Scientist: The target is the MYND finger from Betaproteobacteria: MAKLLLLILVGVIAYKWWRSKQVDARTDEPSRPVENMVRCKQCGVYLPQSDACGGGAAWFCSAEHEREFHAKNKN

The starting antibody Fv, numbered sequentially along each chain, is: VH: QVQLVQSGAEVKKPGASVKLSCKASGFLSTNDVISWVRQAPGQGLEWMGEILPVDDDTNYAQKFQGRVTITADTSTSTAYMELSSLRSEDTAVYYCARLIFVLIDPSRGRYLGSFDSWGQGTLVTVSS VL: DIQMTQSPSSLSASVGDKVTITCHASQGIYNGAAWYQQKPGKAPKPLIYATSKLHSGVPSRFSGGGSGADYTLTISSLQPEDFATYYCQQQYGLHLTFGQGTKVEIK

Predicted starting complex, target first:
Amino acid sequence: MAKLLLLILVGVIAYKWWRSKQVDARTDEPSRPVENMVRCKQCGVYLPQSDACGGGAAWFCSAEHEREFHAKNKN
Amino acid sequence: QVQLVQSGAEVKKPGASVKLSCKASGFLSTNDVISWVRQAPGQGLEWMGEILPVDDDTNYAQKFQGRVTITADTSTSTAYMELSSLRSEDTAVYYCARLIFVLIDPSRGRYLGSFDSWGQGTLVTVSS
Amino acid sequence: DIQMTQSPSSLSASVGDKVTITCHASQGIYNGAAWYQQKPGKAPKPLIYATSKLHSGVPSRFSGGGSGADYTLTISSLQPEDFATYYCQQQYGLHLTFGQGTKVEIK
């Protein structure tokens, strides 16, 4: 009785430890954001649309890159 | 696991256009960046461009500006690449690939892309 | 555009050898290096992303490293199935670019 309960407890602890390692490994996997992603026209990084500057035809990761893009393409 | 299935081989004459398709077997969301990469016989990989379906945002390699058009139809889970004014040096295998996002800067929410799935390739032969 | 230059362009090696392939970017790419394996008649297979992170299902004998403009792919103990062409690729610039490839052949 007591030895069987101890084996079950050890098994539960090993399973939780193994599952914890699986979760840690998943933090290194490519992520799939649920929000619409946009690409900075100046530098090419991807970011959530809600975090981006600009809109419509062009998105940017910062106000600085938006200014740099428009300065380069002045017309 | 998304599978990308491309249209069949094409034979074209110089000056013609070709339009290739790339169908995802699963859902193609507005966050699925589709790129086109070609490989001439015995040569390396050459990135042609990409589309991010949000606002049909396209980004083309400088070499192909003016000749390449990449589109996507999320309702059919299909991306397309059209290359115009074909020349013999455009003879290549054309791949589509799906890029997924890898978080690299959590504090700024910045991502890099990683190609996780590639289509089987479509041979386009341009012969005079 | 960011140029990616691989070295060597080809190499011959025996099963069990350690193989190192280098890739030099024309400017810093801030750990935005990826590596692909391609066998004849097949689509490229992803190996490494973000400099050193293995794609799912990639054997642990593959490793990546580097920083700034200089990046490496290492195969710690070459296996028969590793004979292929390897490409580096940068994902940092506006336009993606690949290295010219490194063909790994059996000695």

All structures and effects on binding discussed here are computed, not measured.

What does heavy-chain Y111L + light-chain Y49F do?

Colleague: It is expected to reduce affinity. Heavy-chain Y111 rests against target P33, M37 and Y46 and pairs backbones with Y46, while light-chain Y49 touches target P30 and hydrogen-bonds to the D28 backbone. Losing one tyrosine's ring or the other's hydroxyl could matter, but the candidate cannot be placed reliably on the target.

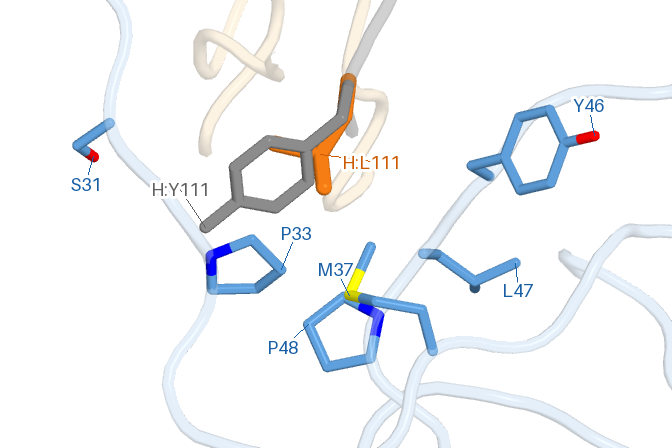
Heavy-chain Y111L near target P33, M37 and Y46, with the old side chain gray, the new one orange and target residues blue. Only one of the repeated predictions is pictured each time, with dashes for its possible hydrogen bonds; the text counts only contacts that most of the models share.

Scientist: How about heavy-chain T30R+L52I?

Colleague: Predicted affinity falls. In the baseline, heavy-chain T30 hydrogen-bonds to target N36, and heavy-chain L52 sits against target V38 and Y46. A long arginine or a differently branched isoleucine may fit poorly, though the modelled complex is too uncertain to tell.

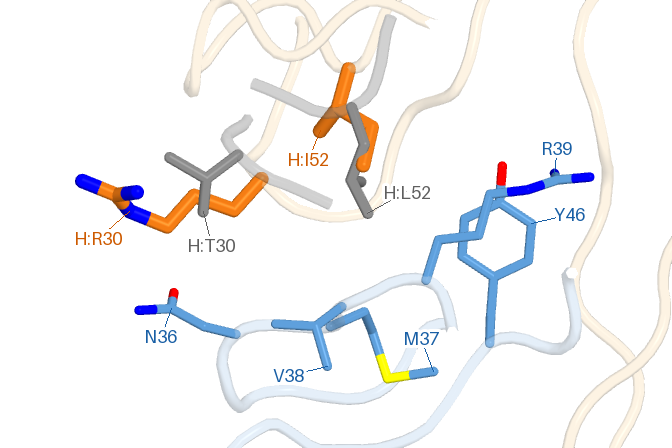
Heavy-chain T30R+L52I with target N36, V38 and Y46.

Scientist: And heavy-chain N31T+N59Q + light-chain L94R?

Colleague: This is also expected to reduce affinity, so the starting design remains the baseline. Heavy-chain N31 hydrogen-bonds to the target backbone at P33, E35 and M37. Heavy-chain N59 and light-chain L94 both contact target R39, so a new arginine nearby might be repelled. Without a dependable structure, that is only a guess.

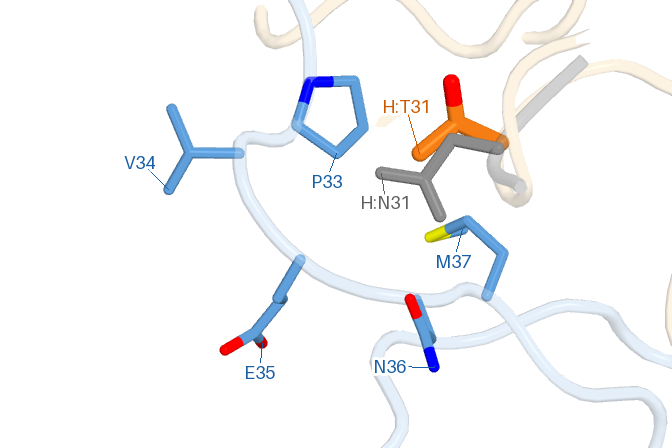
Heavy-chain N31T beside target P33 through M37.

Scientist: What happens with heavy-chain G109R+R110H?

Colleague: The pair is expected to enhance affinity greatly, and this candidate becomes the baseline. Both original CDR-H3 residues only graze the target. Now heavy-chain R109 forms salt bridges with target E35 and D51 and lies against P48, while heavy-chain H110 nestles against target V45, L47 and C61. Arginine's reach and positive charge plausibly suit the acidic pair, and histidine's compact ring the nonpolar patch, though their contributions cannot be separated.

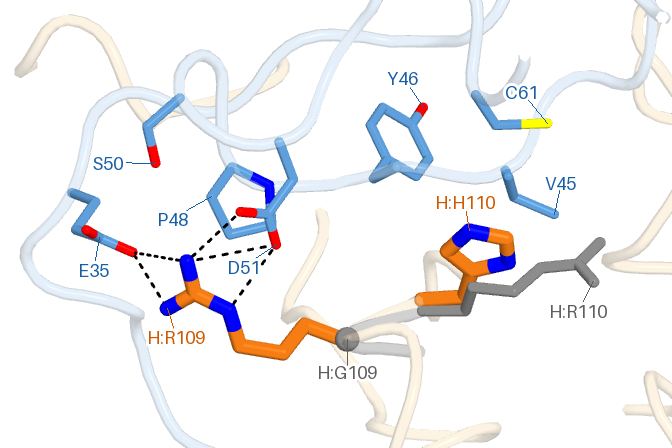
Heavy-chain G109R+R110H with target E35, V45, P48, D51 and C61.

Scientist: What about heavy-chain V54F+T58E + light-chain I29D?

Colleague: Affinity is expected to rise, and all three changes carry forward. In CDR-H2, heavy-chain V54 reaches only target N36, whereas the larger phenylalanine also reaches V38 and Q49. Heavy-chain 58 loses a backbone hydrogen bond with target K41, and light-chain 29 has no lasting contact either way. Elsewhere, heavy-chain L99 meets target Y46, and hydrogen bonds join heavy-chain R109 to target S50 and light-chain Q91 to target G44. The benefit could therefore be partly indirect.

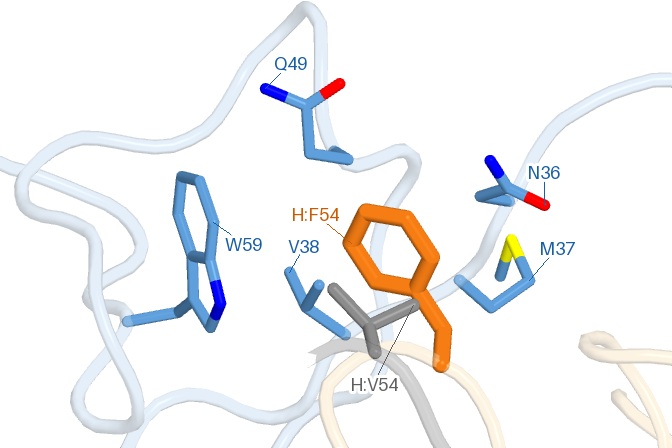
Heavy-chain V54F near target N36, V38 and Q49.

Scientist: How does heavy-chain H110I + light-chain Q91E+G93T fare?

Colleague: It is expected to reduce affinity and is set aside. Heavy-chain I110 keeps target V45 but loses L47 and C61, and light-chain E91 gives up the hydrogen bond to the target G44 backbone. Light-chain 93 remains marginal. Heavy-chain L52 and F54 also part from target V38, so several losses may contribute.

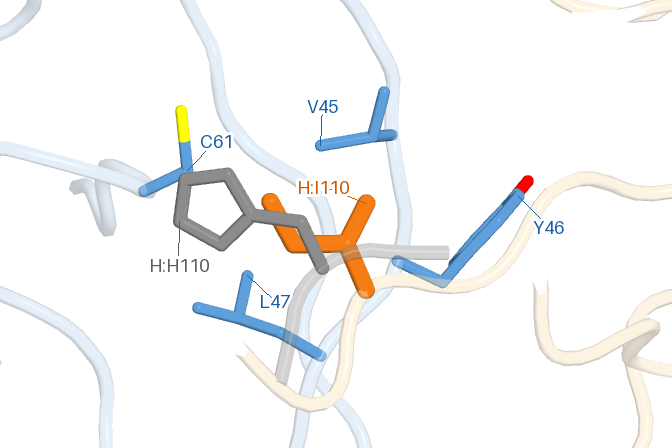
Heavy-chain H110I with target V45, L47 and C61.

Scientist: And heavy-chain F101Q+R108Q?

Colleague: A large drop in affinity is predicted. Heavy-chain Q101 still touches target M37 and Y46, but a polar amide probably replaces an aromatic ring poorly on that greasy surface. Heavy-chain 108 loses a faint contact with target D51. The antibody also shifts, separating heavy-chain F54 from target N36 and V38.

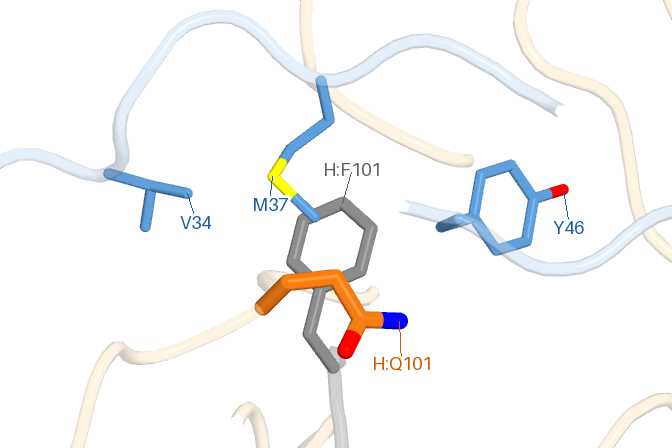
Heavy-chain F101Q beside target V34, M37 and Y46.

Scientist: What comes of heavy-chain V33L + light-chain L94Y?

Colleague: Expected affinity is about the same, so the baseline stays. The longer heavy-chain L33 makes fuller contact with target Y46, and light-chain 94 trades contact with target G44 for a backbone hydrogen bond to R39. Meanwhile, heavy-chain N31 exchanges target M37 for V34. Gains and losses may cancel.

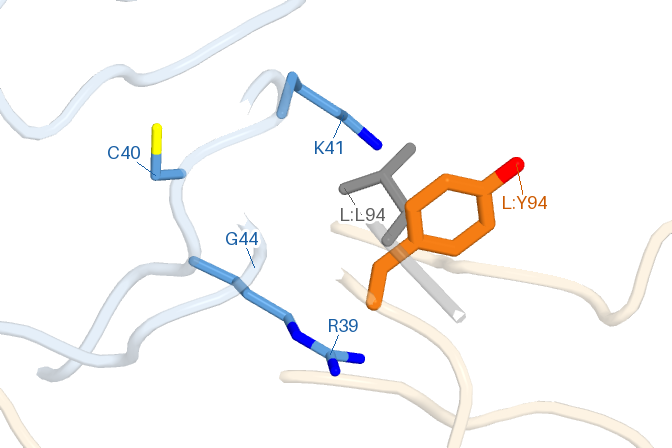
Light-chain L94Y near target R39 and G44.

Scientist: What does heavy-chain L52I+G113K do?

Colleague: It is expected to reduce affinity sharply. Heavy-chain K113 leans on and hydrogen-bonds to target Y46, which glycine hardly reaches. However, heavy-chain L99 loses that tyrosine, and heavy-chain I52 and F54 lose target V38. Lysine may crowd the site. Heavy-chain L52I is also suspect, being shared with an earlier unfavorable candidate, but neither isolates it.

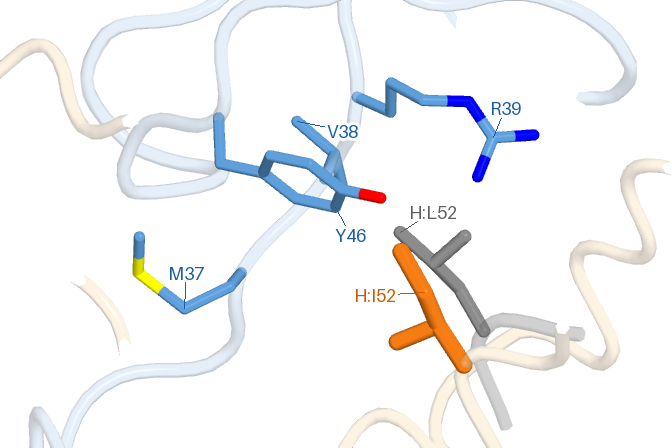
Heavy-chain L52I with target V38 and Y46.

Scientist: How about heavy-chain F54N+L103I?

Colleague: Predicted affinity holds roughly steady, and neither change is kept. Heavy-chain N54 replaces the ring's packing with hydrogen bonds to target Q49 and the M37 backbone, suggesting that polar contacts can serve here too. Heavy-chain 103 merely brushes target T27 in both forms.

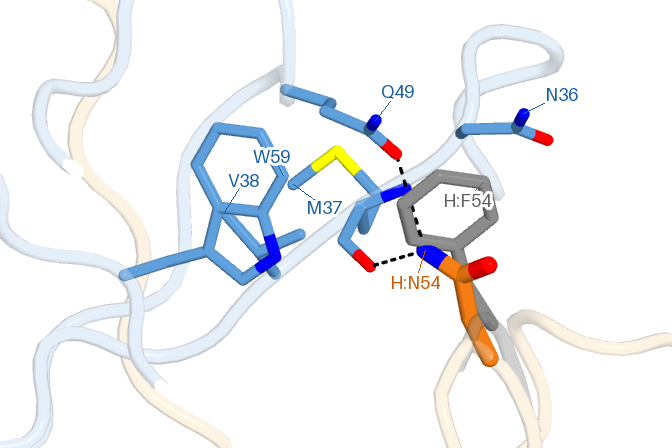
Heavy-chain F54N near target M37, V38 and Q49.

Scientist: And heavy-chain N31K+F54L?

Colleague: These are expected to leave affinity essentially unchanged, and the baseline stands. Heavy-chain K31 hydrogen-bonds to the target backbone at V34 instead of E35 and M37. Heavy-chain L54 retains target N36 but not V38 or Q49, while heavy-chain L52 picks up target R39. This part of the interface seems to accommodate alternative arrangements.

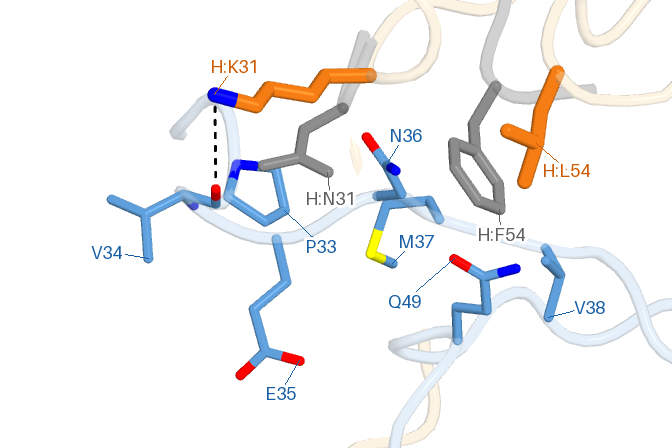
Heavy-chain N31K+F54L with target V34, E35, N36 and V38.

Scientist: What about heavy-chain D32S+L99V?

Colleague: No appreciable effect on affinity is expected, so both are left behind. Heavy-chain 32 has no persistent target contact before or after. Shortening heavy-chain 99 removes its contact with target Y46, perhaps offset by a new backbone hydrogen bond to target R32.

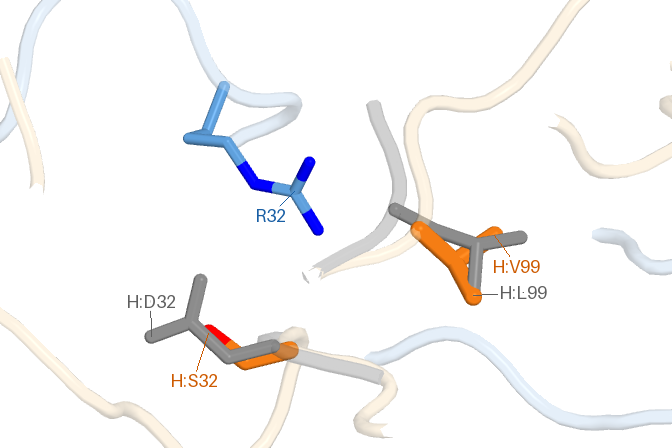
Heavy-chain D32S+L99V near target R32, with the old binder overlaid on the new pose.

Scientist: What happens with heavy-chain R109G+H110R?

Colleague: Restoring these original residues is expected to reduce affinity. Glycine cannot keep the salt bridges to target E35 and D51 or the side-chain reach toward S50. Heavy-chain R110 loses target V45 but still contacts L47 and C61, adding a hydrogen bond to the C61 backbone. That hints that heavy-chain 109 matters more, although both changes again come together.

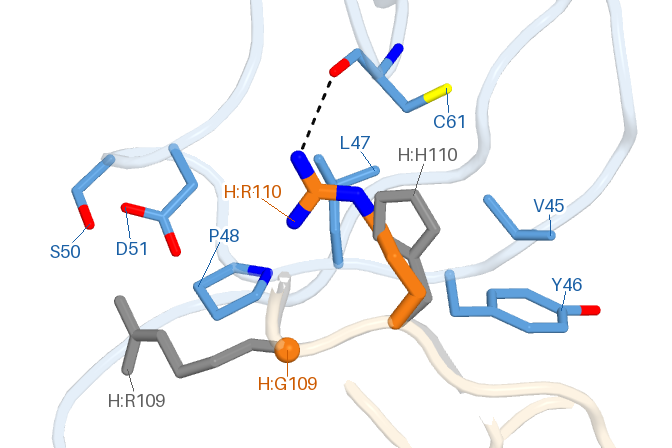
Heavy-chain R109G+H110R with target L47, P48, S50, D51 and C61.

Scientist: How does heavy-chain N31R+Y111G + light-chain G93R fare?

Colleague: Predicted affinity falls steeply, and no trustworthy bound arrangement emerges. Glycine removes the heavy-chain ring covering target M37 and Y46 and may loosen the backbone pairing with Y46. The arginines could also interfere, at heavy-chain 31 beside target E35 through M37, or at light-chain 93 near target C43 and G44. The baseline is unchanged.

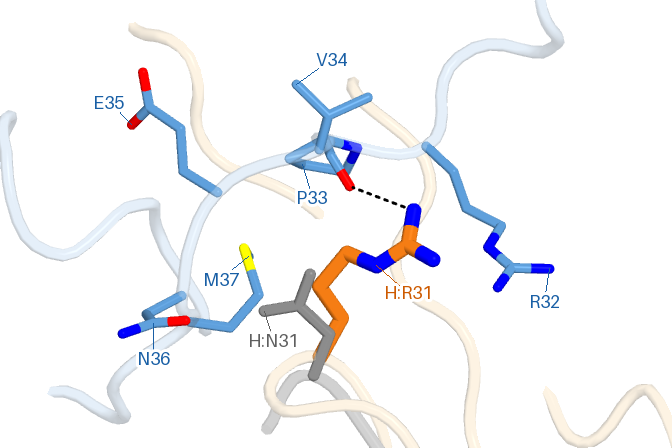
Heavy-chain N31R beside target R32 through M37.

Scientist: And light-chain G32P+Q91H?

Colleague: This candidate is expected to enhance affinity and becomes the baseline. Light-chain H91, in CDR-L3, preserves the hydrogen bond to the target G44 backbone and adds packing against Y46. Histidine, like glutamine, can donate a hydrogen bond, whereas the earlier glutamate cannot. Light-chain 32 stays off the target, though proline might help by stiffening CDR-L1.

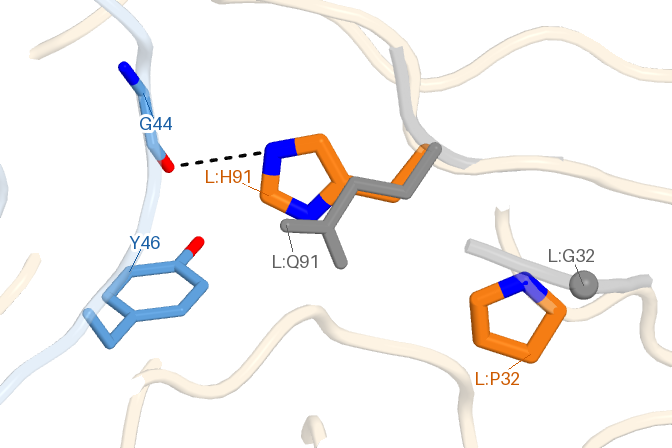
Light-chain G32P+Q91H with target G44 and Y46, the old binder overlaid on the new pose.

Scientist: Which design comes out best overall?

Colleague: The one carrying heavy-chain V54F+T58E+G109R+R110H and light-chain I29D+G32P+Q91H, which is predicted to bind far more strongly than the start: VH: QVQLVQSGAEVKKPGASVKLSCKASGFLSTNDVISWVRQAPGQGLEWMGEILPFDDDENYAQKFQGRVTITADTSTSTAYMELSSLRSEDTAVYYCARLIFVLIDPSRRHYLGSFDSWGQGTLVTVSS VL: DIQMTQSPSSLSASVGDKVTITCHASQGDYNPAAWYQQKPGKAPKPLIYATSKLHSGVPSRFSGGGSGADYTLTISSLQPEDFATYYCQQHYGLHLTFGQGTKVEIK

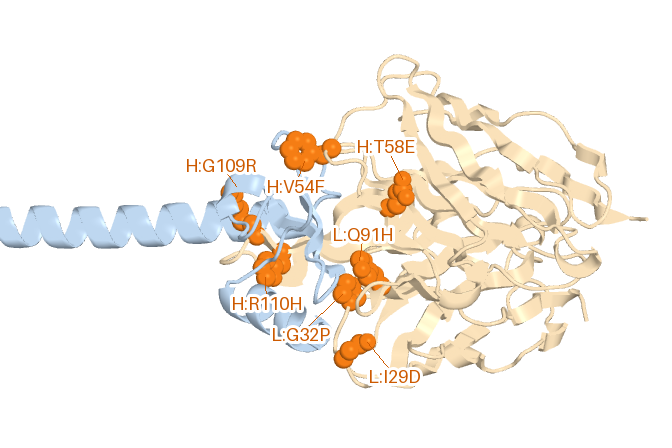
The whole final complex, with the target pale blue, the binder pale orange and side chains that differ from the start as orange spheres.

Scientist: So what does this target want from a binder?

Colleague: The predictions favor aromatic rings at heavy-chain 101 and 111 over target P33, M37 and Y46, with backbone pairing to Y46. Beside them, they favor a long, positive side chain at heavy-chain 109 for target E35 and D51, together with histidine at heavy-chain 110 for target V45, L47 and C61. Light-chain 91 appears best served by a ring that can donate a hydrogen bond, and heavy-chain 52 by leucine against target V38. Acidic heavy-chain E50 and D57 complement target R39 and K41, though no candidate tests them.

Heavy-chain 54 seems to accept either packing or hydrogen bonding, while heavy-chain 31 gives mixed results. Since changes always come in groups, the cautions are inferences: avoid stripping the CDR-H3 rings or heavy-chain R109, crowding heavy-chain G113, and placing isoleucine at heavy-chain 52 or 110 or glutamate at light-chain 91.